# Editing a minibinder against a Vibrio acetyltransferase

The surface this minibinder covered lay at the N-terminus of a GNAT family N-acetyltransferase from Vibrio: an exposed strand, the loop after it and a neighbouring helix. All structures and outcomes described here were computed, and none was measured.

Target sequence: MITVLTDIPSEPQLAEINEIRRKISMVPNSVLDRFEPLTTAYWDYVAVVLYYKDLSLAGYAALYRSPYKIARNELELSVFVAPEYQNLGIGKLLIKQAINVAKSFDSVDEVTIMVKRKLGLEGYYKEQGFSCSSSSDNSFSMSMKYPLVRI

Starting binder: MKRYVKRIIIYAITEDIEIIIIHAVPEDASELDIREIIKKLVDNLKENNPVLSIKVEKEYGELD

The binder's second strand paired with the target's first through backbone hydrogen bonds to target Ile2, Val4 and Thr6, while its helix met the target's helix. Salt bridges joined binder Arg7 to target Asp7 and binder Lys40 to target Asp106. Each mutant was made from, and compared with, the best design so far: the baseline.

## Asparagine 44 to aspartate

This edit left the baseline as the better predicted binder. Asn44, in the binder's helix, had hydrogen-bonded to the backbone of target Asn100 and rested against Ser104. Aspartate lost the bond and only grazed Ser104, probably because a carboxylate cannot donate a hydrogen bond as an amide can.

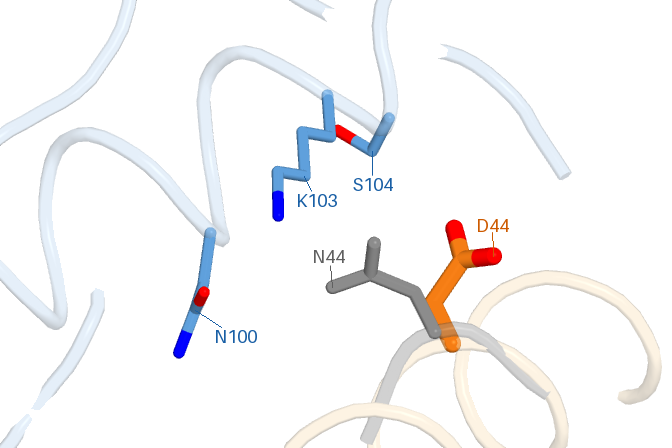
Asparagine 44 (gray) to aspartate (orange), with target Asn100, Lys103 and Ser104 in blue. Throughout, dashed lines are the polar contacts of just the one model drawn; the text follows the consensus of the predictions, so the two can differ.

## Isoleucine 20 to phenylalanine, isoleucine 22 and alanine 24 to asparagine, asparagine 44 to histidine

The computed call on these edits was far worse. Three fell in the pairing strand and one in the helix, and the mutant could not be placed reliably on the target. No single edit could be blamed.

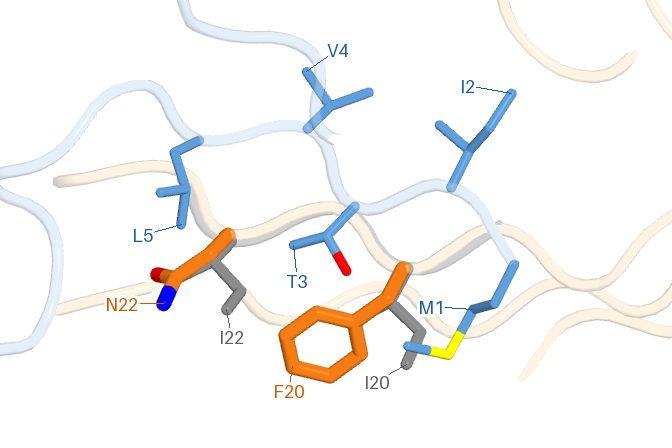
Isoleucine 22 to asparagine and isoleucine 20 to phenylalanine, overlaid on the baseline pose beside target Met1 through Leu5.

## Isoleucine 20 to leucine

In this mutant, predicted recognition of the target was about equal to the baseline's. The backbone bonds to target Ile2 and Val4 survived, while the side chain moved from target Met1 to Thr3, which binder Ile22 stopped touching. Isoleucine stayed.

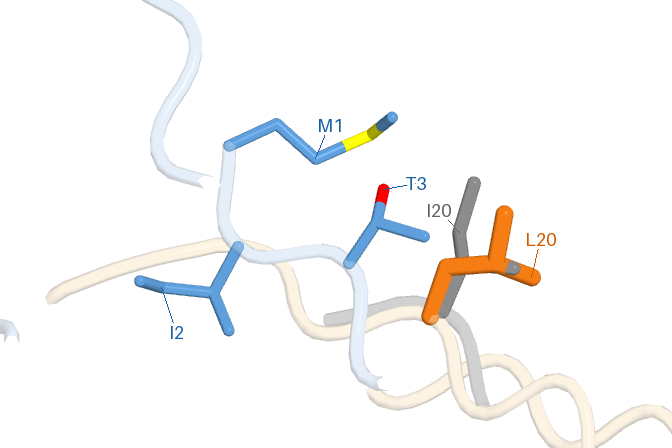
Isoleucine 20 to leucine, with target Met1, Ile2 and Thr3.

## Arginine 7 to histidine, glutamate 18 to leucine, isoleucine 19 to serine, isoleucine 20 to leucine

Introducing these edits sharply lowered predicted affinity. The original residues had supplied the salt bridge to target Asp7 and contacts along Met1, Ile2 and Val4, but the mutant had no convincing binding arrangement. Leu20 had been tolerated alone, which suggested that the other edits, or the combination, were responsible.

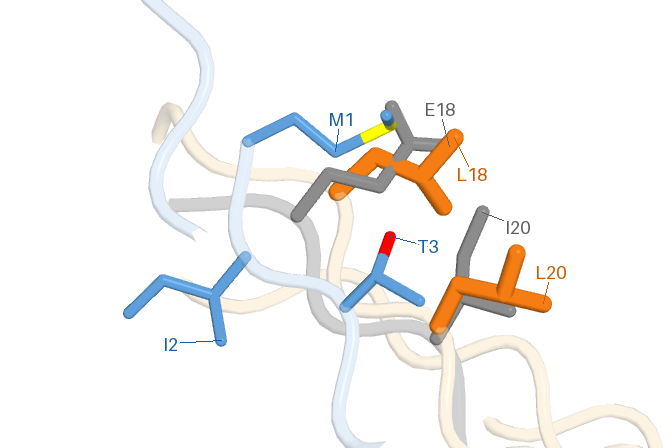
Isoleucine 20 and glutamate 18 to leucine, overlaid on the baseline pose beside target Met1, Ile2 and Thr3.

## Alanine 24 to glycine

Following this edit, the target was predicted to be bound about as well as before. Glycine gave up alanine's contact with target Asp7 but kept the backbone hydrogen bond to Thr6, so the methyl group seemed to contribute little. The edit was not kept.

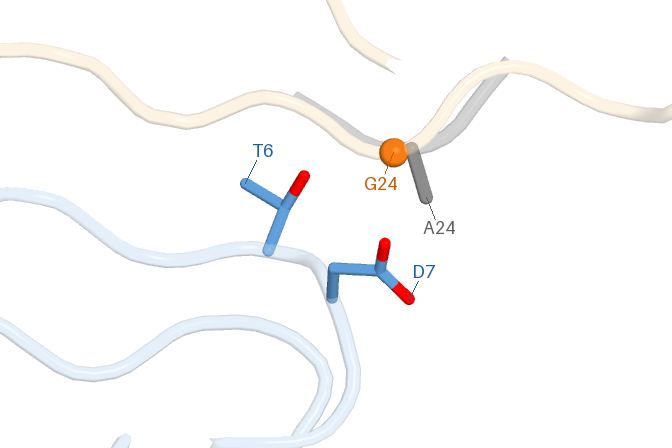
Alanine 24 to glycine, with target Thr6 and Asp7.

## Alanine 24 to glutamine

This edit left the baseline as by far the better predicted binder. Glutamine still touched target Asp7, but the backbone bond to Thr6 disappeared. That loss may have loosened the end of the paired strand.

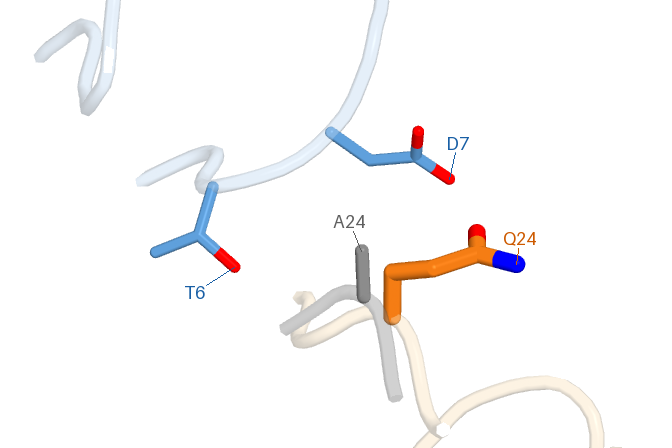
Alanine 24 to glutamine, with target Thr6 and Asp7.

## Isoleucine 17 to valine, isoleucine 20 to leucine, isoleucine 21 to glutamine, lysine 40 to leucine

The prediction for this set was far worse. The isoleucines had covered target Met1, Ile2, Val4 and Tyr51, and the lysine had paired with Asp106. Losing that charge or the nonpolar contact with Val4 could have mattered, but there was no dependable pose to show it.

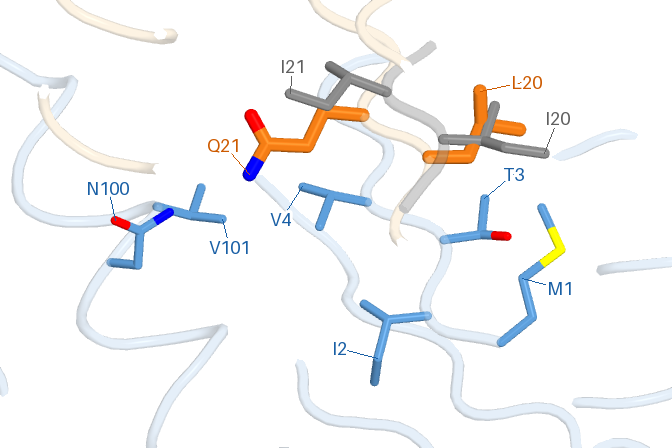
Isoleucine 20 to leucine and isoleucine 21 to glutamine, with target Met1 through Val4, Asn100 and Val101.

## Isoleucine 17 to glutamate

In this mutant, modelled recognition improved over the baseline. Ile17, in the loop before the pairing strand, had lain against target Met1, Ile2 and Tyr51. Glutamate still lay against the last two and added hydrogen bonds to Tyr51 and the Met1 backbone, apparently using polar groups that isoleucine could not. Glu17 joined the baseline.

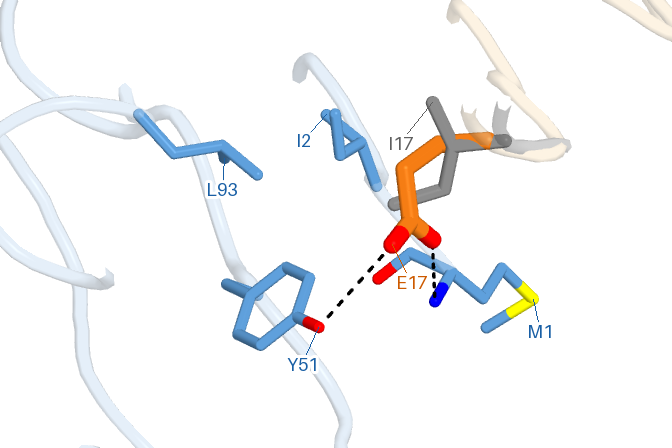
Isoleucine 17 to glutamate, with target Met1, Ile2, Tyr51 and Leu93.

## Histidine 23 to leucine

Introducing leucine here greatly lowered predicted affinity. His23, in the pairing strand, had both touched and hydrogen-bonded to target Thr6, and the mutant found no reliable placement. Leucine has neither a flat ring nor a polar group, and either absence might have mattered.

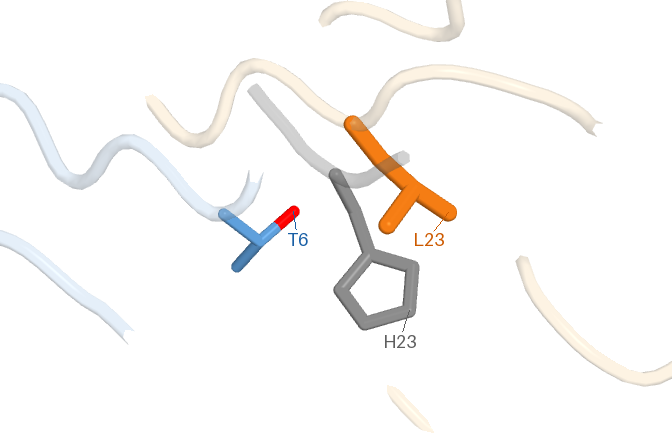
Histidine 23 to leucine, with target Thr6.

## Glutamates 17 and 47 to aspartate, lysine 40 to isoleucine, asparagine 48 to serine

Following these edits, the target was expected to be bound far worse. In the baseline, binder Glu17 had bonded to target Met1 and Tyr51, Lys40 to target Asp106, and Asn48 to target Lys103, while binder Glu47 had no consistent contact. The mutant's pose was too uncertain to separate the effects.

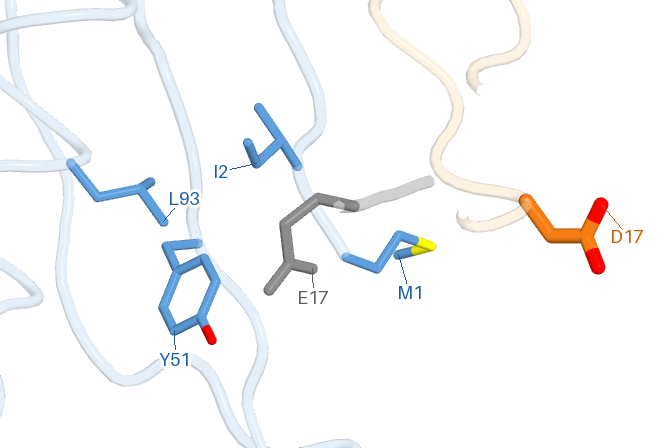
Glutamate 17 to aspartate in the combined mutant, overlaid on the baseline pose beside target Met1, Ile2 and Tyr51.

## Glutamate 17 to aspartate

Made alone, this edit left the baseline far ahead in predicted binding. Aspartate is one carbon shorter and may not have reached target Met1 and Tyr51. That did not fully explain why no clear pose emerged, since isoleucine had managed without those hydrogen bonds.

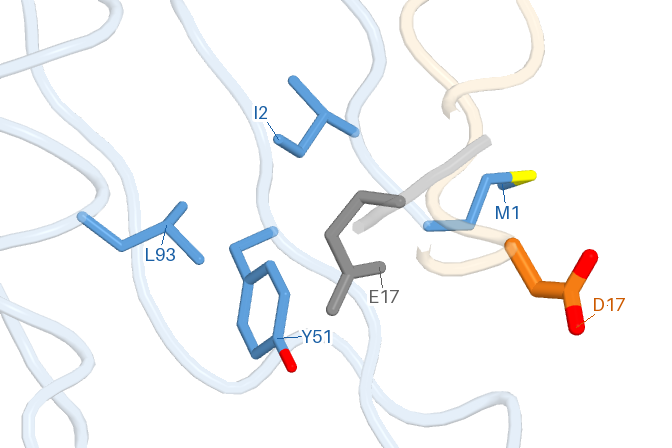
Glutamate 17 to aspartate, overlaid on the baseline pose beside target Met1, Ile2 and Tyr51.

## Arginine 7 to alanine

The computed call here was far worse. Alanine could not replace the salt bridge from the binder's first strand to target Asp7, and the complex became uncertain. Asp7 seemed to need a polar partner at this position.

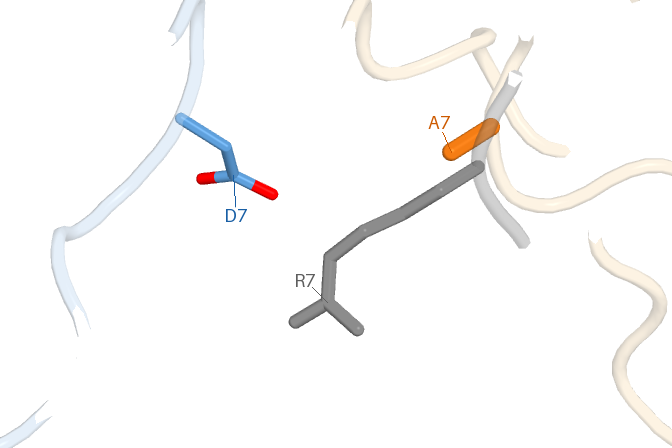
Arginine 7 to alanine, with target Asp7.

## Alanine 24 to lysine

In this mutant, predicted recognition was better than the baseline's. Lysine kept alanine's backbone bond to target Thr6 and its contact with Asp7, so the contacts alone did not explain the gain. A positive charge near that aspartate may have helped. Lys24 was carried forward alongside Glu17.

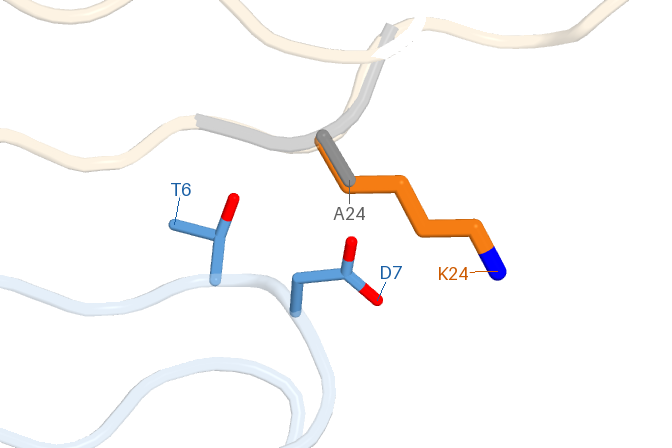
Alanine 24 to lysine, with target Thr6 and Asp7.

## Arginine 7 to histidine, isoleucine 20 to leucine, histidine 23 to tryptophan, asparagine 48 to alanine

Introducing these edits raised predicted affinity. Binder Trp23 lost histidine's hydrogen bond to target Thr6, but its larger ring system stretched from Thr6 to Val101, Ser104 and Phe105. Binder His7 held target Asp7 by a hydrogen bond in place of the salt bridge. Leu20 touched target Met1 and Thr3, where the baseline's isoleucine had offered only backbone pairing. Ala48 stayed against target Asn100 and gained a backbone bond to Lys96.

Elsewhere, binder Lys24 now formed a salt bridge with target Asp7, and binder Asn44 moved its hydrogen bond from target Asn100 to Ser104. No edit could be credited alone, and all four entered the baseline.

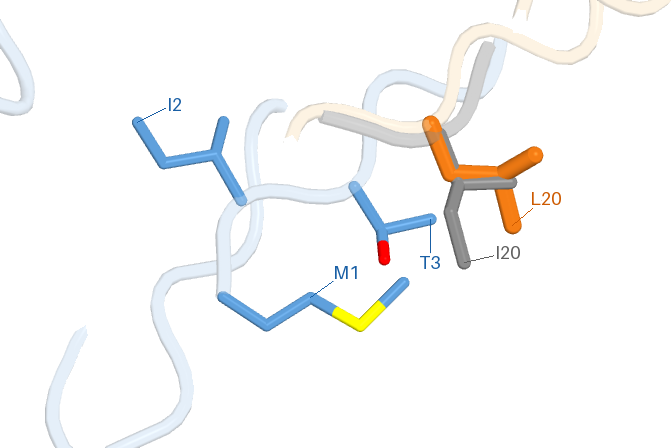
Isoleucine 20 to leucine, with target Met1, Ile2 and Thr3.

## Isoleucine 19 to tyrosine

Following this edit to the pairing strand, the target was predicted to be bound worse. Tyrosine kept the contact with target Ile2 and reached Gln97 with a hydrogen bond. However, binder Asn49 lost its own bond to Gln97, and binder Ala48 let go of target Lys96 and Asn100. The new contact apparently cost more than it brought.

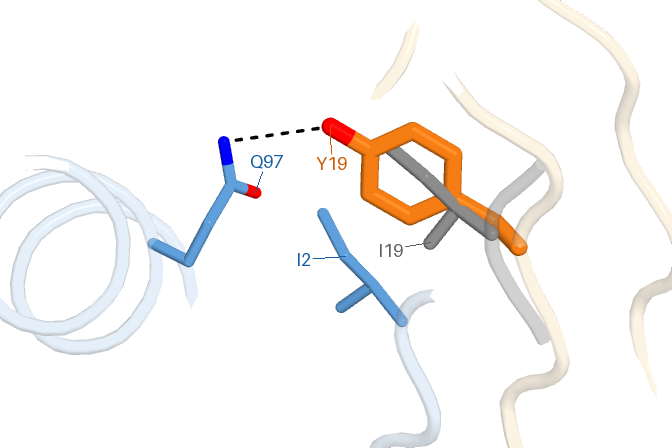
Isoleucine 19 to tyrosine, with target Ile2 and Gln97.

## Glutamate 17 to lysine

This charge reversal left the baseline as the better predicted binder. Lysine touched only target Ile2, losing the bonds to Met1 and Tyr51. Its amine cannot accept hydrogen bonds when charged, which probably made it a poor substitute for glutamate.

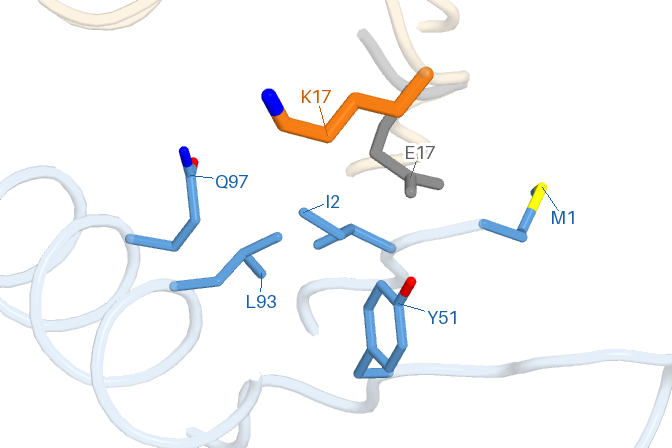
Glutamate 17 to lysine, with target Met1, Ile2, Tyr51, Leu93 and Gln97.

## The final design and what the target wants

The best design overall carried His7, Glu17, Leu20, Trp23, Lys24 and Ala48. It was predicted to bind far better than the starting design, with a confidently modelled interface.

Final binder: MKRYVKHIIIYAITEDEEILIIWKVPEDASELDIREIIKKLVDNLKEANPVLSIKVEKEYGELD

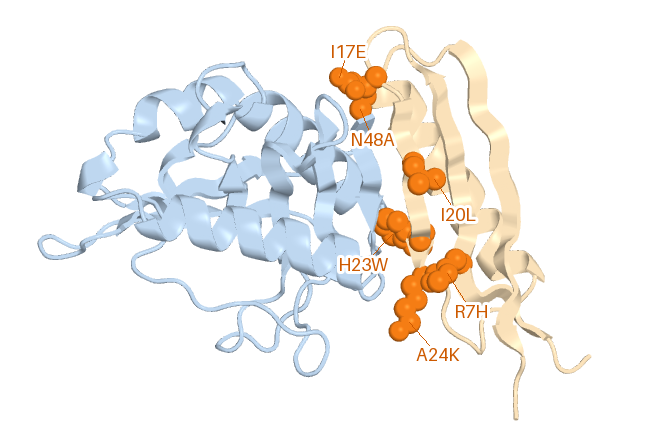
The final complex, with the target pale blue, the binder pale orange and the side chains that differ from the start as orange spheres.

The predictions favored a binder strand, positions 18 to 24, paired by its backbone with target Ile2, Val4 and Thr6, with aliphatic side chains at 19 to 22. At one end they favored glutamate at 17, bonding to target Met1 and Tyr51. At the other they favored an aromatic ring at 23, with lysine at 24 and arginine or histidine at 7 facing target Asp7. Binder Lys40, Asn44, Ala48 and Asn49 held the target's helix and the loop after it, with a hydrogen bond donor preferred at 44.

The substitutions to avoid, by these predictions, were aspartate or lysine at 17, tyrosine at 19, leucine at 23, glutamine at 24, alanine at 7 and aspartate at 44.